Substitutions in a minibinder against a DUF4123 domain-containing protein

Target, a DUF4123 domain-containing protein: MSFKNQNLESFIANHHKDGQLFLLVDGAQIDHGHISNLEDLYGDCFYLFQGTYEEEAYQYGPILFDLSQLNLKQVESQIKLMKSKDSMILIKSKLDIKQLKNKLLEKLYIELDDGGIGILRYYDPRVLNRLSLIFTSEQKKQLLEGFESISFMLNELSYELKYND

Starting binder: LIKMPKAEEHEVEGATITLYEKPGENVAMLEPDNGSPPRAFPYKKNEESLKKTIEKILDILAQ

None of these binders has been made or assayed, and all structures and outcomes are predictions.

Problem 1. The starting binder is the first parent, the best design so far on which a variant is built. Its L1 rests against target Y109, I110 and E111, and its K6 against target D113. What do L1G and K6Q do together?

Solution. The pair is predicted to weaken binding and is dropped. The model cannot place this variant reliably, so its contacts are unknown. Glycine has no side chain to pack and glutamine lacks lysine's charge, so either could be responsible.

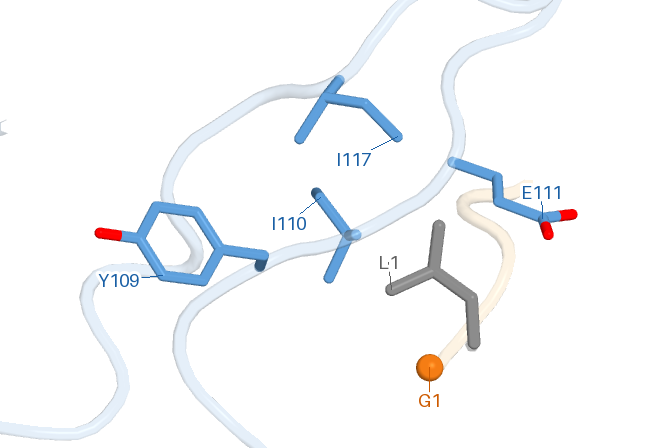
L1G near target Y109, I110 and E111, with the old side chain gray, the new residue orange and target residues blue. Throughout, dashed lines are the polar contacts of just the one model drawn; the text follows the consensus of the predictions, so the two can differ.

Problem 2. What if L1M alone replaces the leucine lying against target Y109, I110 and E111?

Solution. Predicted binding is about the same, and the parent stays. Methionine keeps these contacts and also reaches target I117, apparently serving as an equivalent nonpolar side chain.

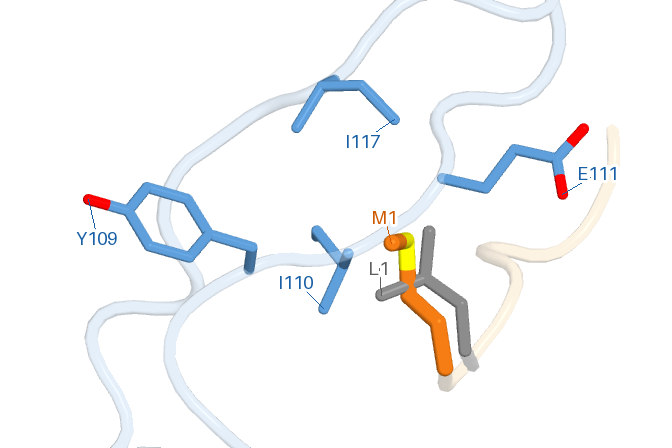
L1M beside target Y109, I110, E111 and I117.

Problem 3. Binder V27, in the third strand, only grazes target L133. Does the extra carbon of V27I matter?

Solution. The substitution is computed to be neutral and is not kept. Isoleucine still only brushes target L133, so the added carbon probably buries little surface.

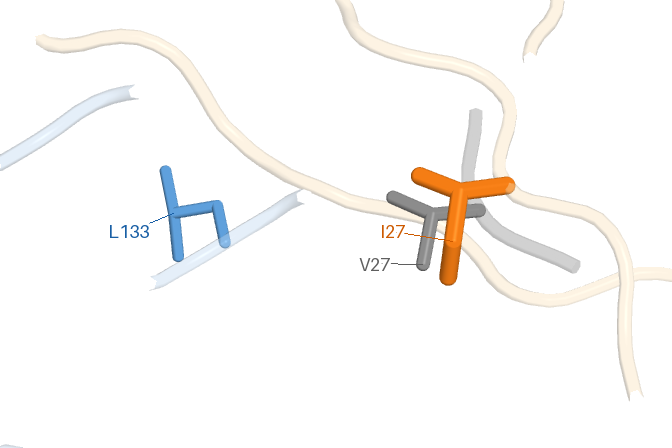
V27I next to target L133.

Problem 4. In the same strand, binder M29 touches I134 on a target helix. How does M29L fare?

Solution. It is predicted to stabilize the complex, and this variant becomes the parent. Leucine contacts target R130 and L133 as well as I134, while binder P38 gains contact with target L133. A compact, branched side chain seems to fit this helix face better than flexible methionine.

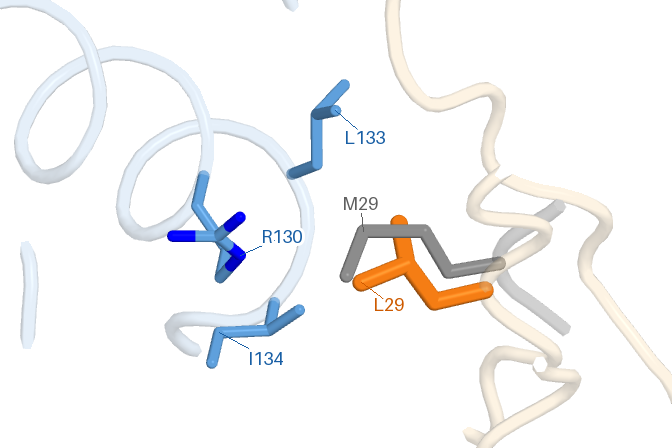
M29L with target R130, L133 and I134.

Problem 5. Binder E9, in the first strand, has no consistent target contact. Binder K22, in a loop, hydrogen bonds to the backbone of target I134 and touches target T136. What follows from E9Y with K22R?

Solution. The variant is expected to be a much stronger binder, and both substitutions are carried forward. Binder R22 keeps the old contacts and adds a hydrogen bond to the backbone of target F135, though that bond does not persist in later models. Binder M4 now meets target L131, and binder V27 meets target I134. Arginine offers backbone carbonyls a broad array of donors, and binder Y9 makes no steady contact, so K22R is the likelier cause, but neither substitution is tried alone.

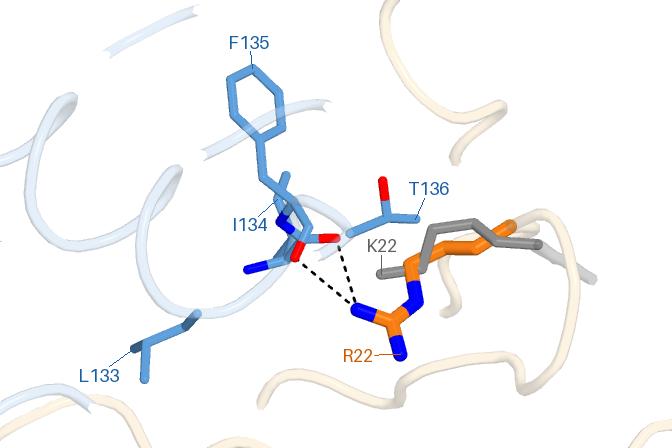
K22R with target I134, F135 and T136.

Problem 6. Binder loop residue P38 now makes only glancing contact with target N129 and L133. What is the effect of P38N?

Solution. By the model, this variant is more likely to bind, and it becomes the parent. Asparagine hydrogen bonds to target N129, and neighboring binder P37 settles against target L157. The gain may come from an amide that can pair with the target's, or from a loop freed of one proline's constraint.

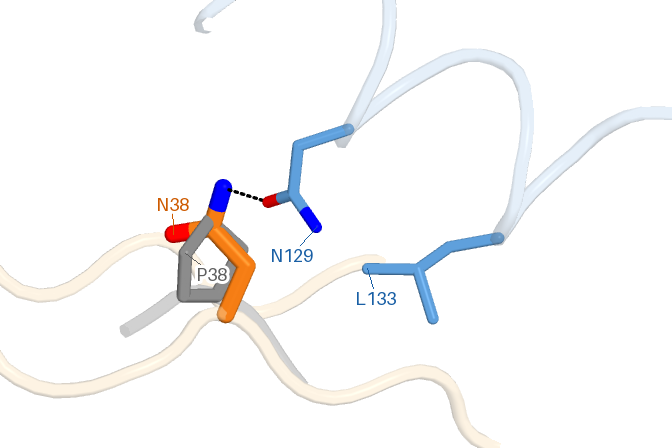
P38N near target N129 and L133.

Problem 7. In the binder's N-terminal loop, I2 touches target F135, Q139 and Q142, and M4 touches target I110, L131 and F135. Both form backbone hydrogen bonds with target E111. What happens with I2Y and M4L?

Solution. Together they are computed to be unfavorable, so the parent stands. Tyrosine reaches further, touching target K107, I110, L120 and L143 and hydrogen bonding to the backbone of Q142 and L143, though it leaves Q139. Leucine loses target L131 and the backbone bond to E111. Those losses may outweigh the gains, but either substitution could have caused them.

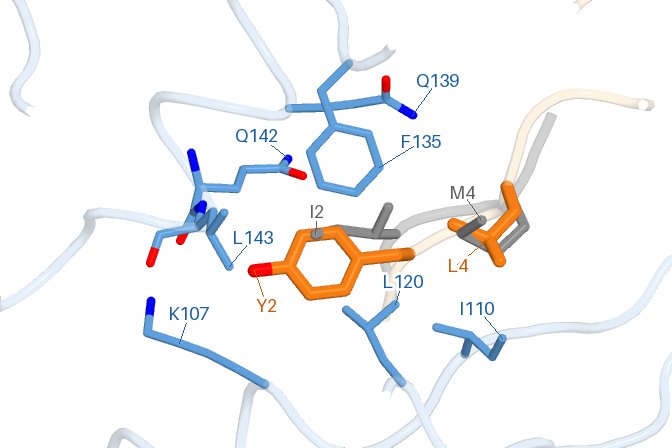
I2Y and M4L among target residues including I110, F135, Q142 and L143.

Problem 8. Binder L1 still lies against target Y109, I110 and E111. What does a positive charge do here, in L1R?

Solution. The variant is about as likely to bind as the parent, by the model, and leucine stays. Like methionine, arginine keeps these contacts and adds target I117. It forms no salt bridge with target E111, which suggests that it serves mainly as a long packing side chain.

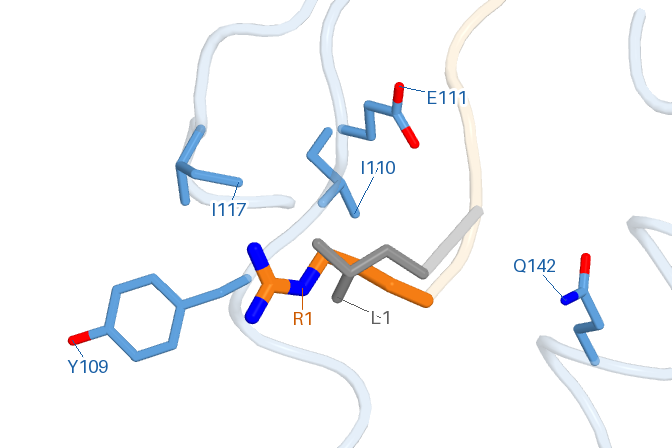
L1R beside target Y109, I110, E111 and I117.

Problem 9. Binder K6 touches target D113, while binder R22 bonds to the backbone of target I134 and touches T136. How does K6G with R22K compare with the parent?

Solution. This pair is predicted to weaken binding greatly and is discarded. Glycine hardly reaches target D113. Lysine keeps the backbone bond but loses target T136, and binder V27 and L29 both lose target I134. The result fits a preference for arginine at position 22, although removing a positive side chain beside target D113 could also be costly.

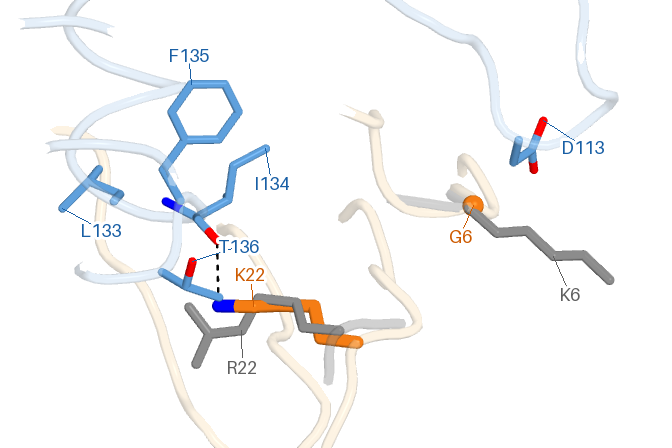
R22K and K6G with target D113, I134, F135 and T136.

Problem 10. Binder Y20, in the second strand, leans on target I134. What does Y20L do?

Solution. A weaker binder is expected, and tyrosine is retained. Leucine still touches target I134, so the contacts do not explain the difference. Perhaps a broad ring covers the isoleucine more fully.

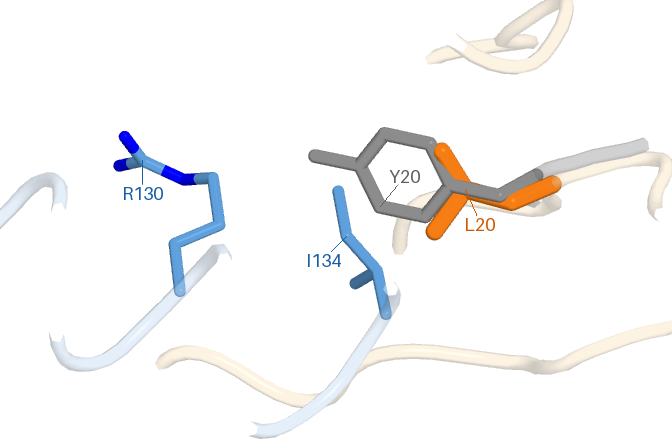
Y20L near target R130 and I134.

Problem 11. Binder K3 lies against target E111, and its backbone hydrogen bonds to target Q139. What if K3N accompanies Y20L, which again replaces the ring on target I134?

Solution. The combination is predicted to destabilize the complex severely, and neither substitution is kept. Both new residues retain the old contacts, but binder M4 loses target L131 and binder V27 loses target I134. Since Y20L alone costs less, asparagine appears to add a penalty in this setting, possibly by shifting the N-terminal backbone.

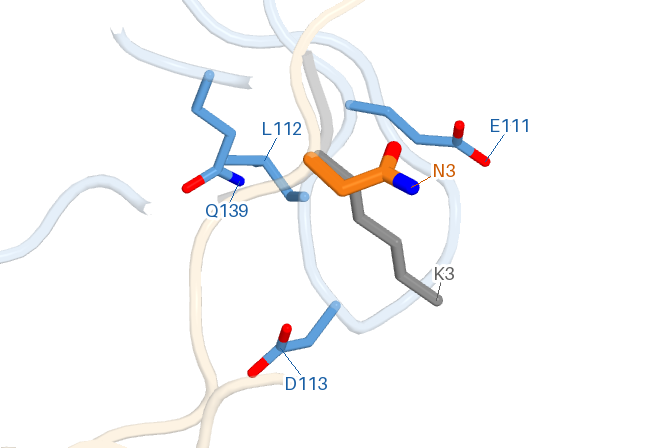
K3N with target E111, L112, D113 and Q139.

Problem 12. K3A trims the binder lysine that lies against target E111 to a methyl group. What is the result?

Solution. Little change in binding is predicted, and the parent remains. Alanine gives up the contact with target E111 but preserves the backbone bond to target Q139. The lysine side chain therefore seems dispensable, and its loss alone is unlikely to explain the previous variant.

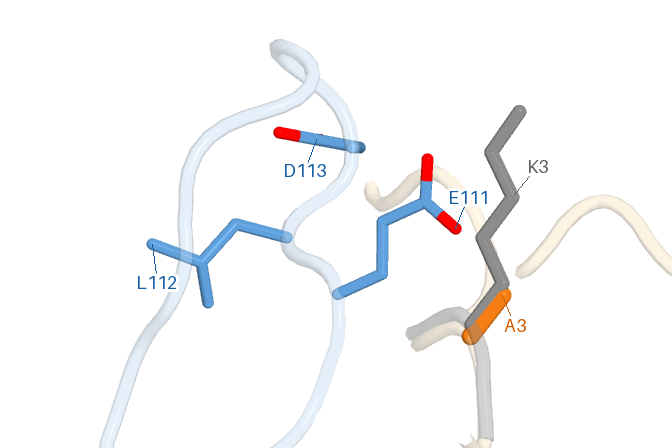
K3A near target E111, L112 and D113.

Problem 13. Binder L29 sits against target R130, L133 and I134. How does the larger side chain of L29W fare?

Solution. The model makes this variant far less likely to bind, so leucine stays. Tryptophan touches target R130 and L133 but not I134. Despite some new packing near the binder's N terminus, its V27, P37 and N38 lose target I134, L157 and N129, respectively. The bulky ring probably pushes this part of the binder away from the helix.

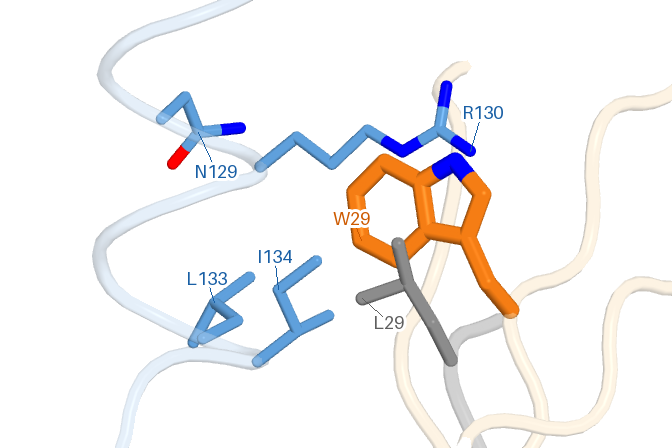
L29W with target N129, R130, L133 and I134.

Problem 14. Binder K3 touches target E111 without forming a salt bridge. Does K3R make a difference?

Solution. It is computed to be roughly neutral and is not adopted. Arginine keeps the old contacts and does form a salt bridge with target E111. The cost of taking both charges from water may cancel the benefit.

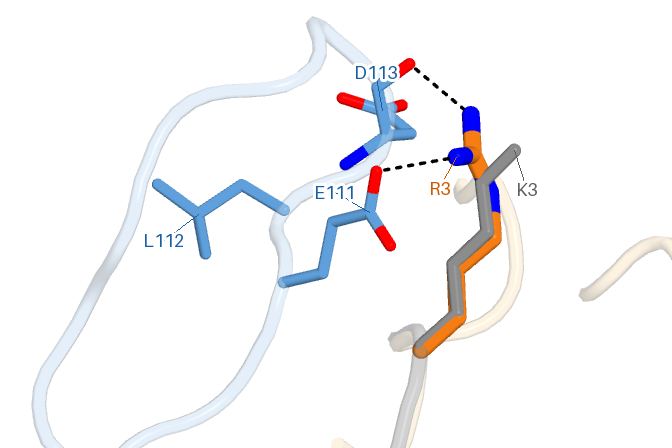
K3R near target E111, L112 and D113.

Problem 15. Binder I2 contacts target F135, Q139 and Q142 and pairs with the backbone of E111. What comes of shortening it with I2V?

Solution. The complex is predicted to be about as stable as before, and the parent is unchanged. Valine makes all the same contacts, so isoleucine's extra carbon seems to contribute little.

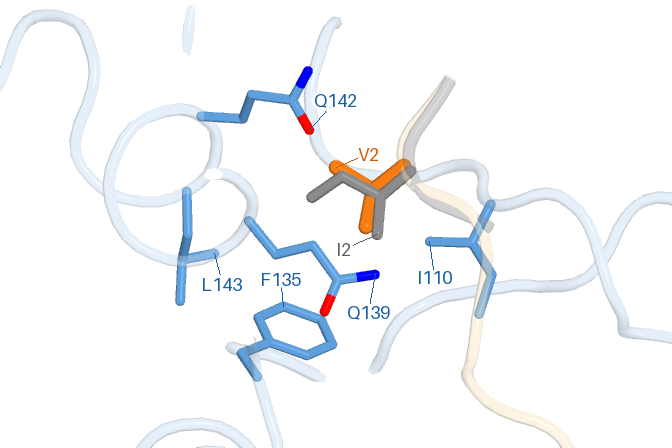
I2V with target F135, Q139 and Q142.

Problem 16. Binder E31, in the third strand, forms a salt bridge with target R130. What does E31W do?

Solution. The substitution is computed to be highly unfavorable and is set aside. Tryptophan lies against target R130, but the salt bridge is gone and binder L29 loses target I134. An aromatic ring can interact well with arginine, yet here it apparently cannot replace the charge pair.

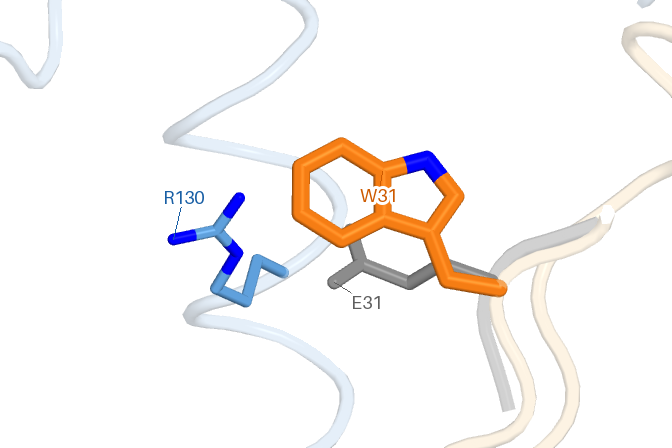
E31W beside target R130.

Problem 17. Y20Q puts an amide in place of the binder ring that rests on target I134. How does this variant compare?

Solution. It is expected to be a much weaker binder, and the parent is kept. Glutamine still touches target I134, while binder M4 loses target L131. The order of tyrosine, then leucine, then glutamine suggests that this position needs a broad, largely nonpolar surface.

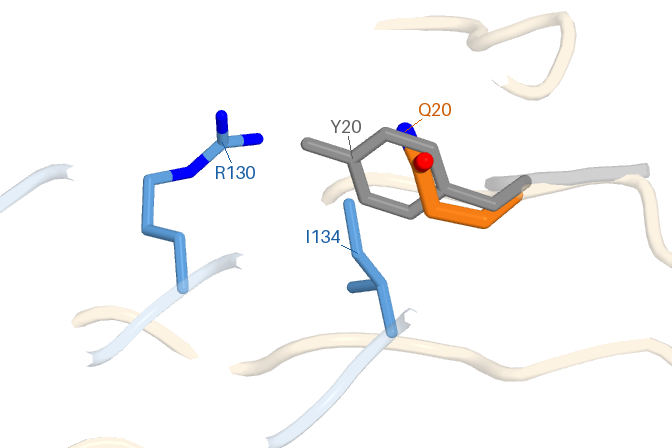
Y20Q near target R130 and I134.

The best design overall is the variant from Problem 6, which carries E9Y, K22R, M29L and P38N. Its interface is modelled with confidence, and it is predicted to bind much more strongly than the starting binder.

Final binder: LIKMPKAEYHEVEGATITLYERPGENVALLEPDNGSPNRAFPYKKNEESLKKTIEKILDILAQ

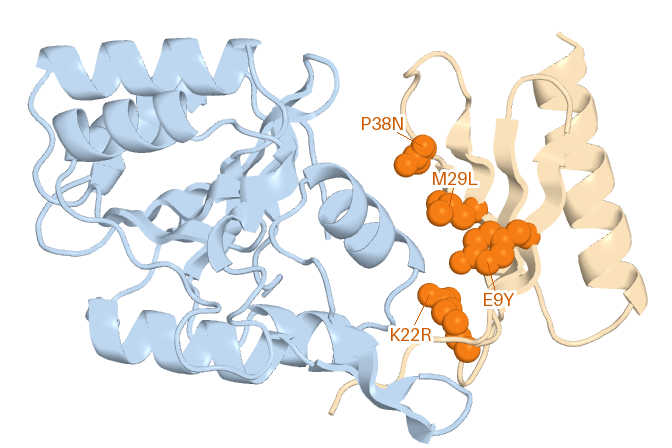
The whole final complex, with the target pale blue, the binder pale orange and side chains that differ from the start as orange spheres.

The predictions favor a binder that fits closely around the target's helical stretch from N129 to I134. That means an aromatic ring at binder position 20 over target I134, a compact leucine at 29, a glutamate at 31 for target R130, and an asparagine at 38 for target N129. Arginine at 22, bonding to the target backbone, also appears favored, though the evidence comes only from paired substitutions.

The binder's N terminus provides a second attachment, through backbone hydrogen bonds from positions 2 and 4 to target E111 and from position 3 to target Q139. The model accepts leucine, methionine or arginine at 1, isoleucine or valine at 2, and lysine, arginine or alanine at 3. Binder M4 and K6 are safest kept, although neither is changed alone.

The predictions argue against tryptophan at 29 or 31 and against a smaller or more polar residue at 20. Less certainly, they disfavor glycine at 1 or 6, asparagine at 3, and tyrosine at 2 together with leucine at 4. Extra contacts near the N terminus bring no predicted gain by themselves.